Fitting an antibody to a bacterial Rieske domain-containing protein

This site on a bacterial Rieske domain-containing protein poses a mixed chemical problem. Acidic and basic side chains lie among small hydrophobic patches and exposed loop backbone, so an antibody has to cover nonpolar surface while finding partners for the polar groups it buries.

The target sequence is MARCEVCGNEYDKAFTVEMAGERHVFDSFECAIHAVAPRCAHCGCRVIGHGVEKDGVIFCCAHCAAQEGVEQLKDRV

The starting antibody Fv is VH: QVQLVQSGAEVKKPGASVKVSCKASGYTFTDYDIHWVRQAPGQGLEWMGYIWPKHGTAKYNEKFKGKATMTSDTSASTAYMELSSLRSDDTAVYYCARNKVNGFLFPYWGQGTTVTVSS VL: DIVMTQSPSTLSASVGDRVTITCKASQSIGDDLAWYQQKPGKAPKLLISDASALQSGVPSRFSGSGSGTEFTLTISSLQPDDFATYFCQQTDLLPLTFGQGTKLEIK

A model of the two together, with the target as the first chain:
């Protein structure tokens, strides 16, 4: 039995995600995405796919990247 | 254990600058952001922005653009915040904080640095 | 900017009391809300994330609830150690914003 870091549910099928040297326990992929999905560097919204990226900085879309002065982006798919 | 240790208290005159340091240990410095939060005397918490040590770039709350400059030295595992053109209303405690991965939660805080601006 | 409004500003209570602090967001933030405790001269301490998830080492008398725009922090049986100021923080969008704080005074 382990407790989900997001919803607090104890679940015998909970799983662990290791990111950046720390362990995170979740009871569903929805909770995992909520907790550890990247955030857009402009607006802060969660980026579930790859988003758009320049020099390792992630944005949810080209519009948000442009707001931070970043142009000529491509999706990394 | 994750630890953030800030530089000591500062007393400055109006118009001066101050640079506050935040030395991190117990984790890989480039894996996380360092955020800065201020607290004026008797008041609440105000988010100022963060530095991305891996990329060396910062994101600022618009309120503090031109006032604060956030930098880092990856080889020293240290983040810095410089406040310029100090005024009396810049008197506050300034905290650094480390986020959870890809989040805006702050489980780890420095002890705070008091900056006092007086004539 | 998302404005976070706490009530009350000051709360006086006795040991053993049940206390509730409210935080309102100016727009829906889902469950992207954290609660912090701050004692005089100390940095804030994260108590609750995601509106209701208790952090490791936080006593079970603390609980959080709510979603959308209204959230509560409850202490079920107040202890002397709970004298502090409490802050909510939205973790949804930039710029990050905090409530103005609730000072809990123990009589």
């Amino acid at each position: 039995m382990a407790r989900c870091e997001v919803c607090g549910n104890e679940y015998d099928k909970a799983f662990t995600v290791e990111m950046a040297g720390e362990r995170h326990v979740f009871d569903s992929f929805e909770c995992a995405i909520h907790a550890v999905a990247p955030r857009c560097a402009h607006c802060g919204c969660r980026v579930i796919g790859h988003g758009v990226e320049k020099d390792g900085v992630i944005f949810c879309c080209a519009h948000c990247a442009a707001q931070e002065g970043v142009e000529q982006l491509k999706d990394r798919v | 254990q994750v630890q953030l240790v800030q530089s000591g208290a500062e007393v400055k005159k109006p118009g001066a600058s101050v640079k506050v340091s935040c030395k991190a240990s117990g984790y890989t410095f480039t894996d996380y952001d360092i955020h800065w939060v201020r607290q004026a005397p008797g008041q609440g918490l105000e988010w100022m922005g963060y530095i991305w040590p891996k990329h060396g770039t910062a994101k600022y709350n618009e309120k503090f653009k031109g006032k604060a400059t956030m930098t880092s030295d990856t080889s020293a595992s240290t983040a810095y915040m410089e406040l310029s053109s100090l005024r009396s209303d810049d008197t506050a405690v300034y905290y650094c904080a480390r986020n959870k991965v890809n989040g805006f939660l702050f489980p780890y805080w420095g002890q705070g640095t008091t900056v006092t601006v007086s004539s | 900017d998302i404005v976070m409004t706490q009530s009350p500003s000051t709360l006086s209570a006795s040991v053993g009391d049940r206390v509730t602090i409210t935080c309102k967001a100016s727009q829906s933030i889902g469950d992207d809300l954290a609660w912090y405790q701050q004692k005089p001269g100390k940095a804030p301490k994260l108590l609750i994330s995601d509106a209701s998830a208790l952090q490791s080492g936080v006593p079970s008398r603390f609980s959080g609830s709510g979603s959308g725009t209204e959230f509560t922090l409850t202490i079920s049986s107040l202890q002397p150690d709970d004298f502090a100021t409490y802050f909510c923080q939205q973790t949804d969008l930039l710029p990050l914003t905090f409530g103005q704080g609730t000072k809990l005074e123990i009589k």

All structures and outcomes here are computed rather than measured, and real binding may differ. Antibody residues are marked HC or LC for the heavy or light chain and numbered sequentially along each; unmarked residues belong to the target. Each design is built from and compared with the parent, the best design so far.

Does HC N102G weaken or strengthen binding to the target? It is predicted to weaken it greatly. In CDR-H3, HC Asn102 hydrogen bonds to the backbone of target Val36 and rests against Val36, Ala37 and Pro38. With glycine, the antibody cannot be placed reliably, perhaps because the side chain is gone and the loop is looser. The asparagine stays.

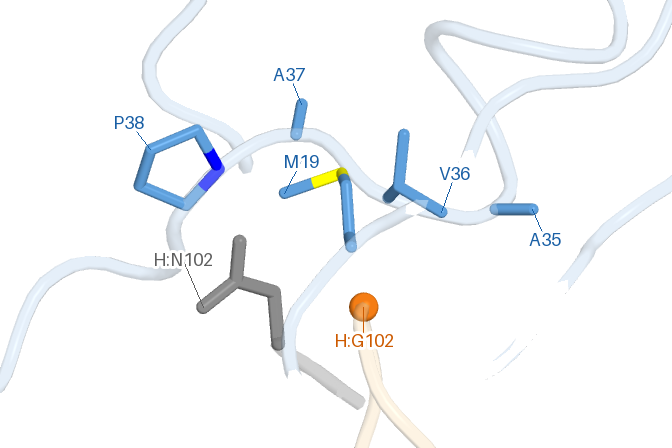
HC N102G is laid onto the parent's pose near Val36, Ala37 and Pro38, with the old side chain gray, the new residue orange and the target blue. Throughout, dashed lines are the polar contacts of just the one model drawn; the text counts only contacts that most of the models share.

Is the LC D92G design likely to gain or lose affinity? It is expected to lose affinity. LC Asp92 in CDR-L3 hydrogen bonds to Arg39 through its own backbone. Glycine has those backbone atoms too, yet yields no dependable binding geometry, so its flexibility may unsettle the loop. The parent is unchanged.

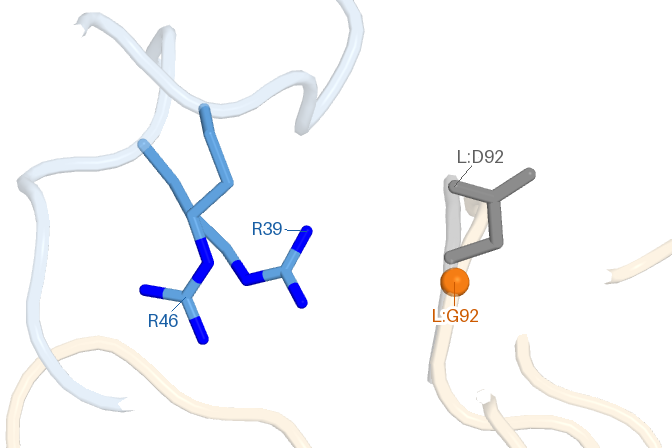
LC D92G is shown with target Arg39 and Arg46.

If we make HC T57F, do we lose affinity? No, the prediction is a large gain. HC Thr57 in CDR-H2 has no lasting contact with the target, whereas phenylalanine lies against Ala41, Val57 and Glu68. The ring probably covers surface that threonine cannot reach. Elsewhere, HC Lys59 gains packing and a hydrogen bond with His42, while HC Tyr32 loses its packing against Glu22. This design becomes the parent.

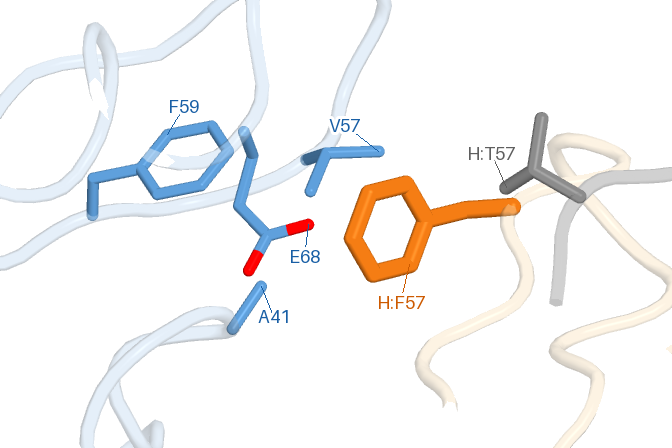
HC T57F is shown with target Ala41, Val57, Phe59 and Glu68.

Does HC Y50W weaken or strengthen binding? Neither; predicted binding is about steady. HC Tyr50 in CDR-H2 only grazes Ala41, and tryptophan settles against it. Closer contact brings no clear benefit here, so tyrosine remains.

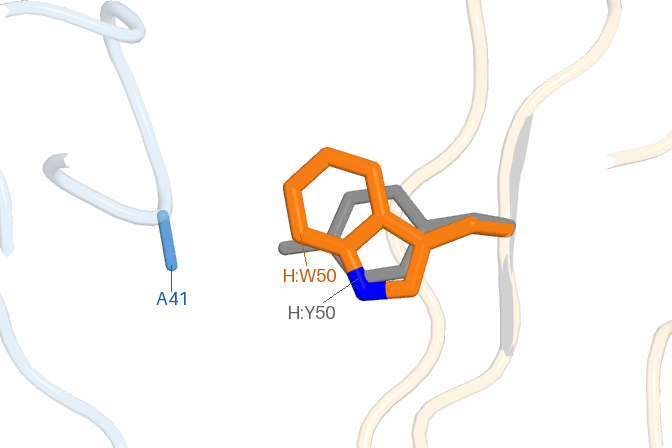
HC Y50W is shown with target Ala41.

Is HC F104A likely to gain or lose affinity? A loss is predicted. HC Phe104 in CDR-H3 leans on Arg39 and Gly44, while alanine keeps no consistent contact. A methyl group seems too small to stand in for the ring, and phenylalanine is retained.

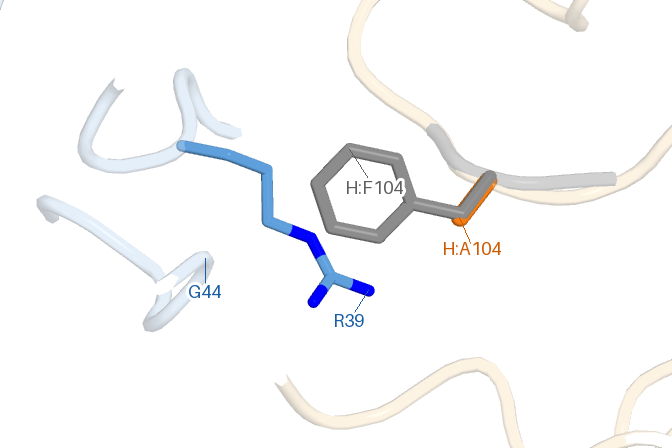
HC F104A is shown with target Arg39 and Gly44.

If we make HC Y32F, do we lose affinity? No, computed affinity is roughly kept. HC Tyr32 in CDR-H1 sits against Ala20 and hydrogen bonds to its backbone and to Glu22. Phenylalanine gives up those bonds but packs against Ala20 and Glu22, suggesting that the hydroxyl is dispensable. The parent keeps tyrosine.

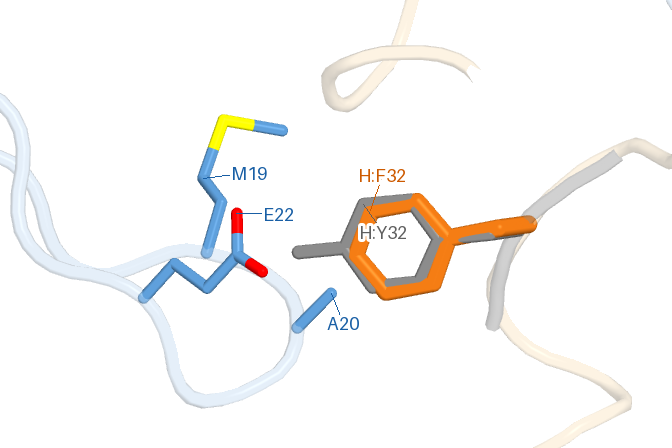
HC Y32F is shown with target Met19, Ala20 and Glu22.

Does HC F57M + LC L94V weaken or strengthen binding? Modelled binding weakens sharply. In the parent, HC Phe57 covers Ala41, Val57 and Glu68, while LC Leu94 in CDR-L3 touches Cys43 and Gly44 and shares a backbone-to-backbone hydrogen bond with Cys43. Methionine lacks the flat ring, and valine is shorter and branches nearer the backbone. Either could be responsible, and there is no trustworthy structure to inspect. Neither replacement is kept.

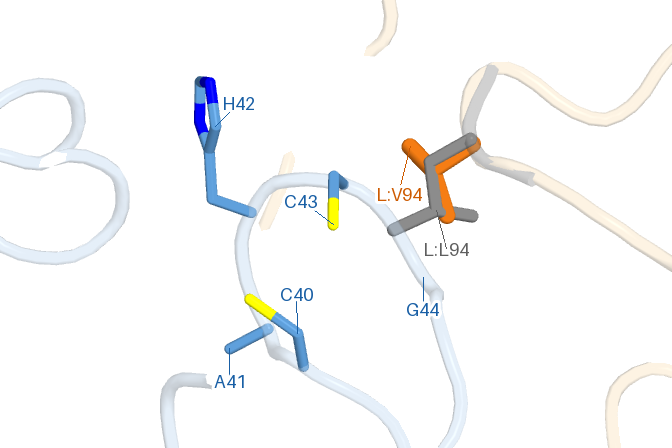
LC L94V is laid onto the parent's pose beside the target loop from Cys40 to Gly44.

Is HC R98E likely to gain or lose affinity? It is expected to lose a great deal. HC Arg98 in CDR-H3 forms a salt bridge with Glu22, whereas glutamate finds no stable partner and probably repels that acid. HC Asp31 and HC Tyr32 also let go of Ala20. A new hydrogen bond from HC Tyr50 to the Ala41 backbone and packing of HC Phe57 against target Phe59 do not compensate. Arginine stays.

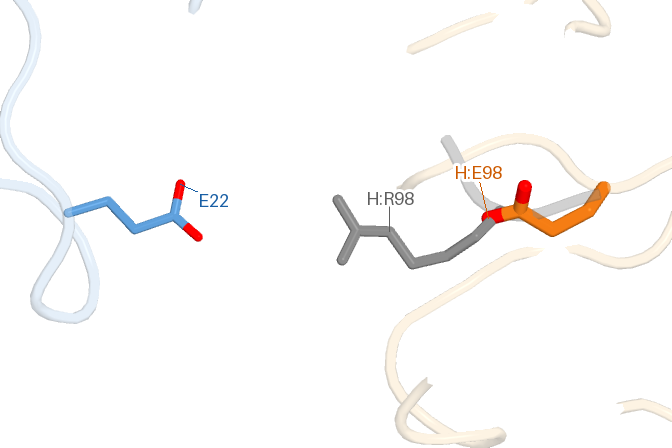
HC R98E is shown with target Glu22.

If we make HC F57W + LC D31I, do we lose affinity? No, we are predicted to gain it. HC Trp57 keeps the contacts with Ala41, Val57 and Glu68 and also reaches Phe59. In CDR-L1, LC Ile31 trades aspartate's hydrogen bond to His34 for packing against that residue. Added nonpolar contact may help at either position, but the effects cannot be separated. Both replacements enter the parent.

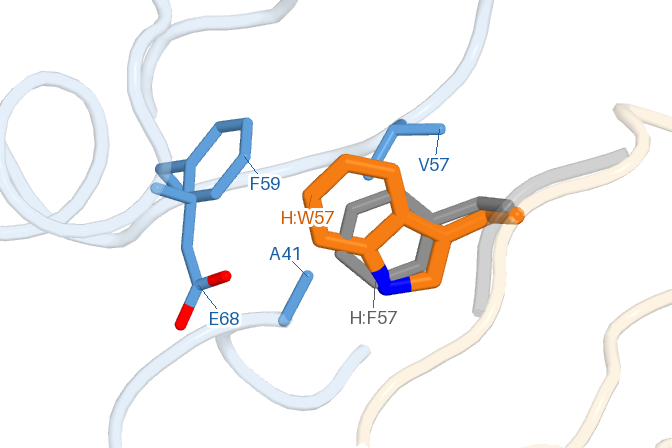
HC F57W is shown with target Ala41, Val57, Phe59 and Glu68.

Does HC H55K + LC D32W weaken or strengthen binding? It weakens predicted binding severely. HC His55 in CDR-H2 hydrogen bonds to the backbone of target Asp55 and lies against Gly56 and Val57. LC Asp32 in CDR-L1 hydrogen bonds to His34 and forms a salt bridge with Arg46. Lysine swaps a compact ring for a flexible charged chain, and tryptophan puts bulk where an acid was. No convincing complex emerges, and either change could be the cause. Both are dropped.

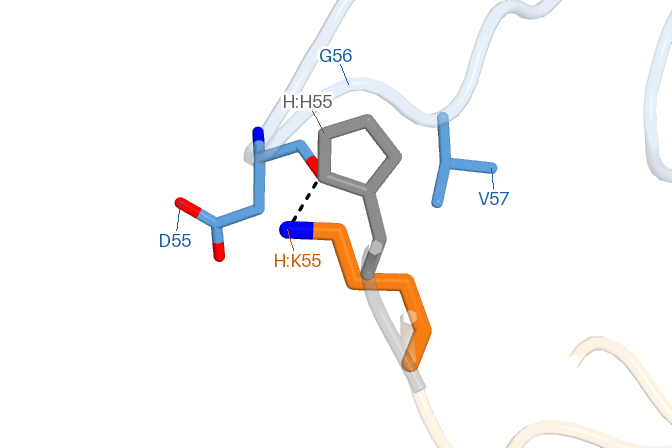
HC H55K is shown with target Asp55, Gly56 and Val57.

Is LC D50K likely to gain or lose affinity? The computed result is a large loss. LC Asp50 in CDR-L2 touches Val6 and hydrogen bonds to His34. With lysine, the antibody's placement becomes uncertain; a longer, positive side chain plausibly fits poorly beside the histidine. Aspartate remains.

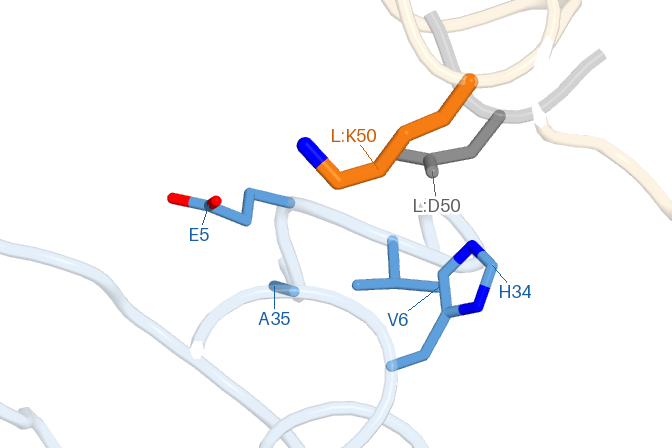
LC D50K is shown with target Glu5, Val6, His34 and Ala35.

If we make LC D92N, do we lose affinity? No, it is expected to hold about level. Asparagine preserves the backbone hydrogen bond to Arg39. Set beside the glycine result, this suggests that loop shape matters more here than negative charge. The parent keeps aspartate.

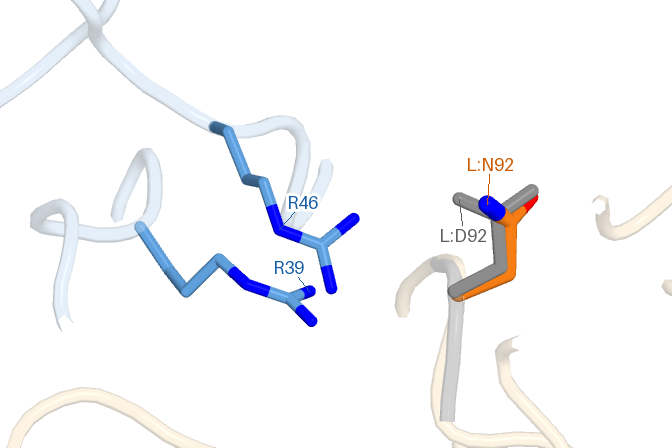
LC D92N is shown with target Arg39 and Arg46.

Does HC Y32H + HC F104D weaken or strengthen binding? It is predicted to weaken it greatly. Histidine puts a smaller, more polar ring where HC Tyr32 meets Ala20 and Glu22, and aspartate puts a short acid where HC Phe104 covers Arg39 and Gly44. No reliable arrangement of the complex results. The earlier alanine design makes the missing HC Phe104 ring a plausible cause, but histidine may contribute too. Neither replacement is carried forward.

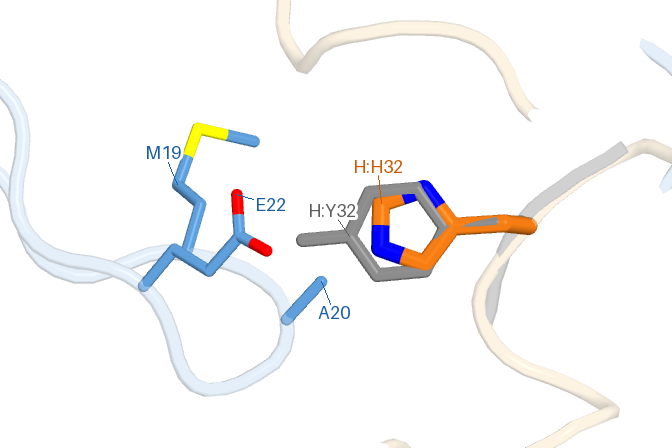
HC Y32H is laid onto the parent's pose near target Met19, Ala20 and Glu22.

Is HC W52Q likely to gain or lose affinity? It is expected to gain affinity. In this parent, HC Trp52 in CDR-H2 only brushes Gly56 and Val57, and glutamine is similarly peripheral to Ala41 and Val57. These contacts do not explain the gain. However, HC His55 adds a hydrogen bond to the Gly56 backbone, so removing bulk may let the loop settle. This design becomes the parent.

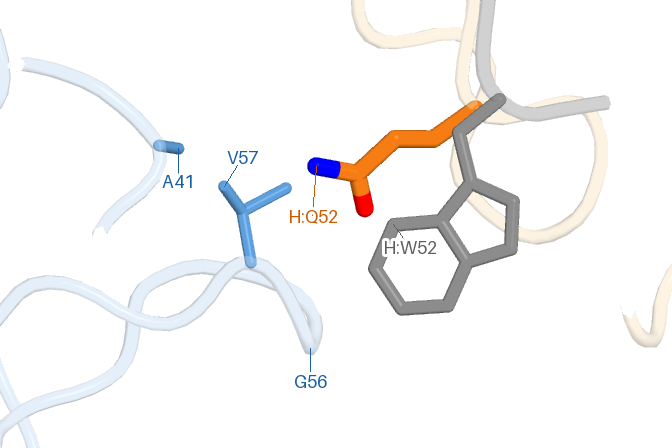
HC W52Q is shown with target Ala41, Gly56 and Val57.

If we make HC W57Y, do we lose affinity? No, modelled affinity is about the same. HC Trp57 now rests on Ala41, Val57 and Glu68. Tyrosine keeps those contacts, reaches Phe59 and Gln72, and gains a hydrogen bond to the Ala41 backbone, as does HC Tyr50. The extra contacts bring no clear advantage, perhaps because either ring already covers the surface that matters. Tryptophan stays.

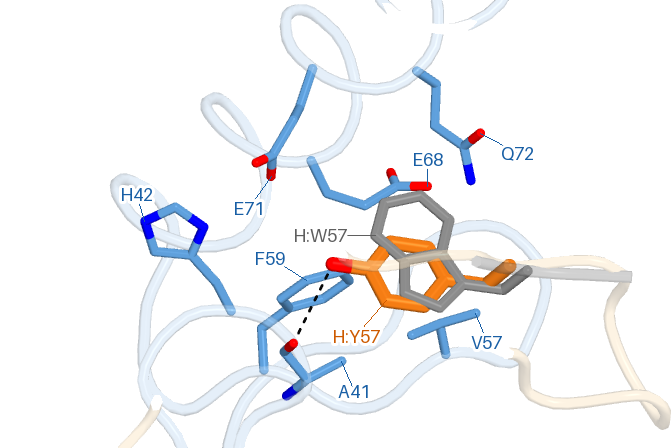
HC W57Y is shown with target Ala41, Val57, Phe59, Glu68 and Gln72.

The best design overall carries HC W52Q + HC T57W + LC D31I. It is predicted to bind far better than the start, and its interface is modelled with confidence.

Its sequence is VH: QVQLVQSGAEVKKPGASVKVSCKASGYTFTDYDIHWVRQAPGQGLEWMGYIQPKHGWAKYNEKFKGKATMTSDTSASTAYMELSSLRSDDTAVYYCARNKVNGFLFPYWGQGTTVTVSS VL: DIVMTQSPSTLSASVGDRVTITCKASQSIGIDLAWYQQKPGKAPKLLISDASALQSGVPSRFSGSGSGTEFTLTISSLQPDDFATYFCQQTDLLPLTFGQGTKLEIK

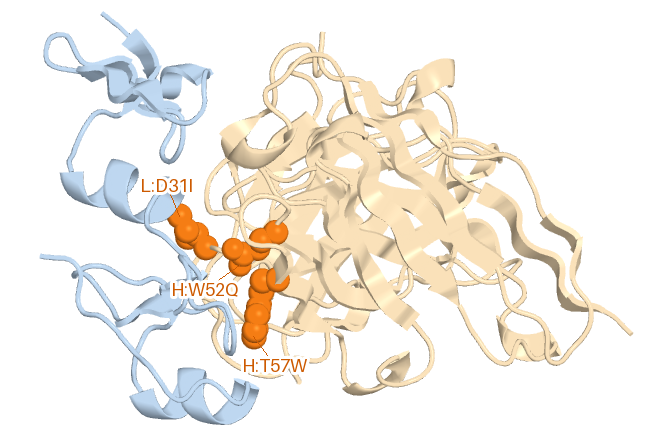
The final complex is shown with the target pale blue, the antibody pale orange and the side chains that differ from the start as orange spheres.

For this target, the predictions favor an aromatic ring at HC 57 over Ala41, Val57 and Glu68, with glutamine rather than tryptophan nearby at HC 52. In CDR-H3, they favor a positive HC Arg98 opposite Glu22, HC Asn102 bonded to the Val36 backbone, and the HC Phe104 ring against Arg39 and Gly44. On the light chain, they favor LC Asp50 beside His34. HC His55, LC Ile31, LC Asp32 and LC Leu94 also seem worth keeping, though the evidence for each comes only from paired replacements.

There is some latitude: tyrosine or phenylalanine at HC 32, tyrosine or tryptophan at HC 50, and aspartate or asparagine at LC 92 fare about equally. The predictions argue against reversing the charge at HC 98 or LC 50, placing glycine at HC 102 or LC 92, and trading the HC 104 ring for a small side chain.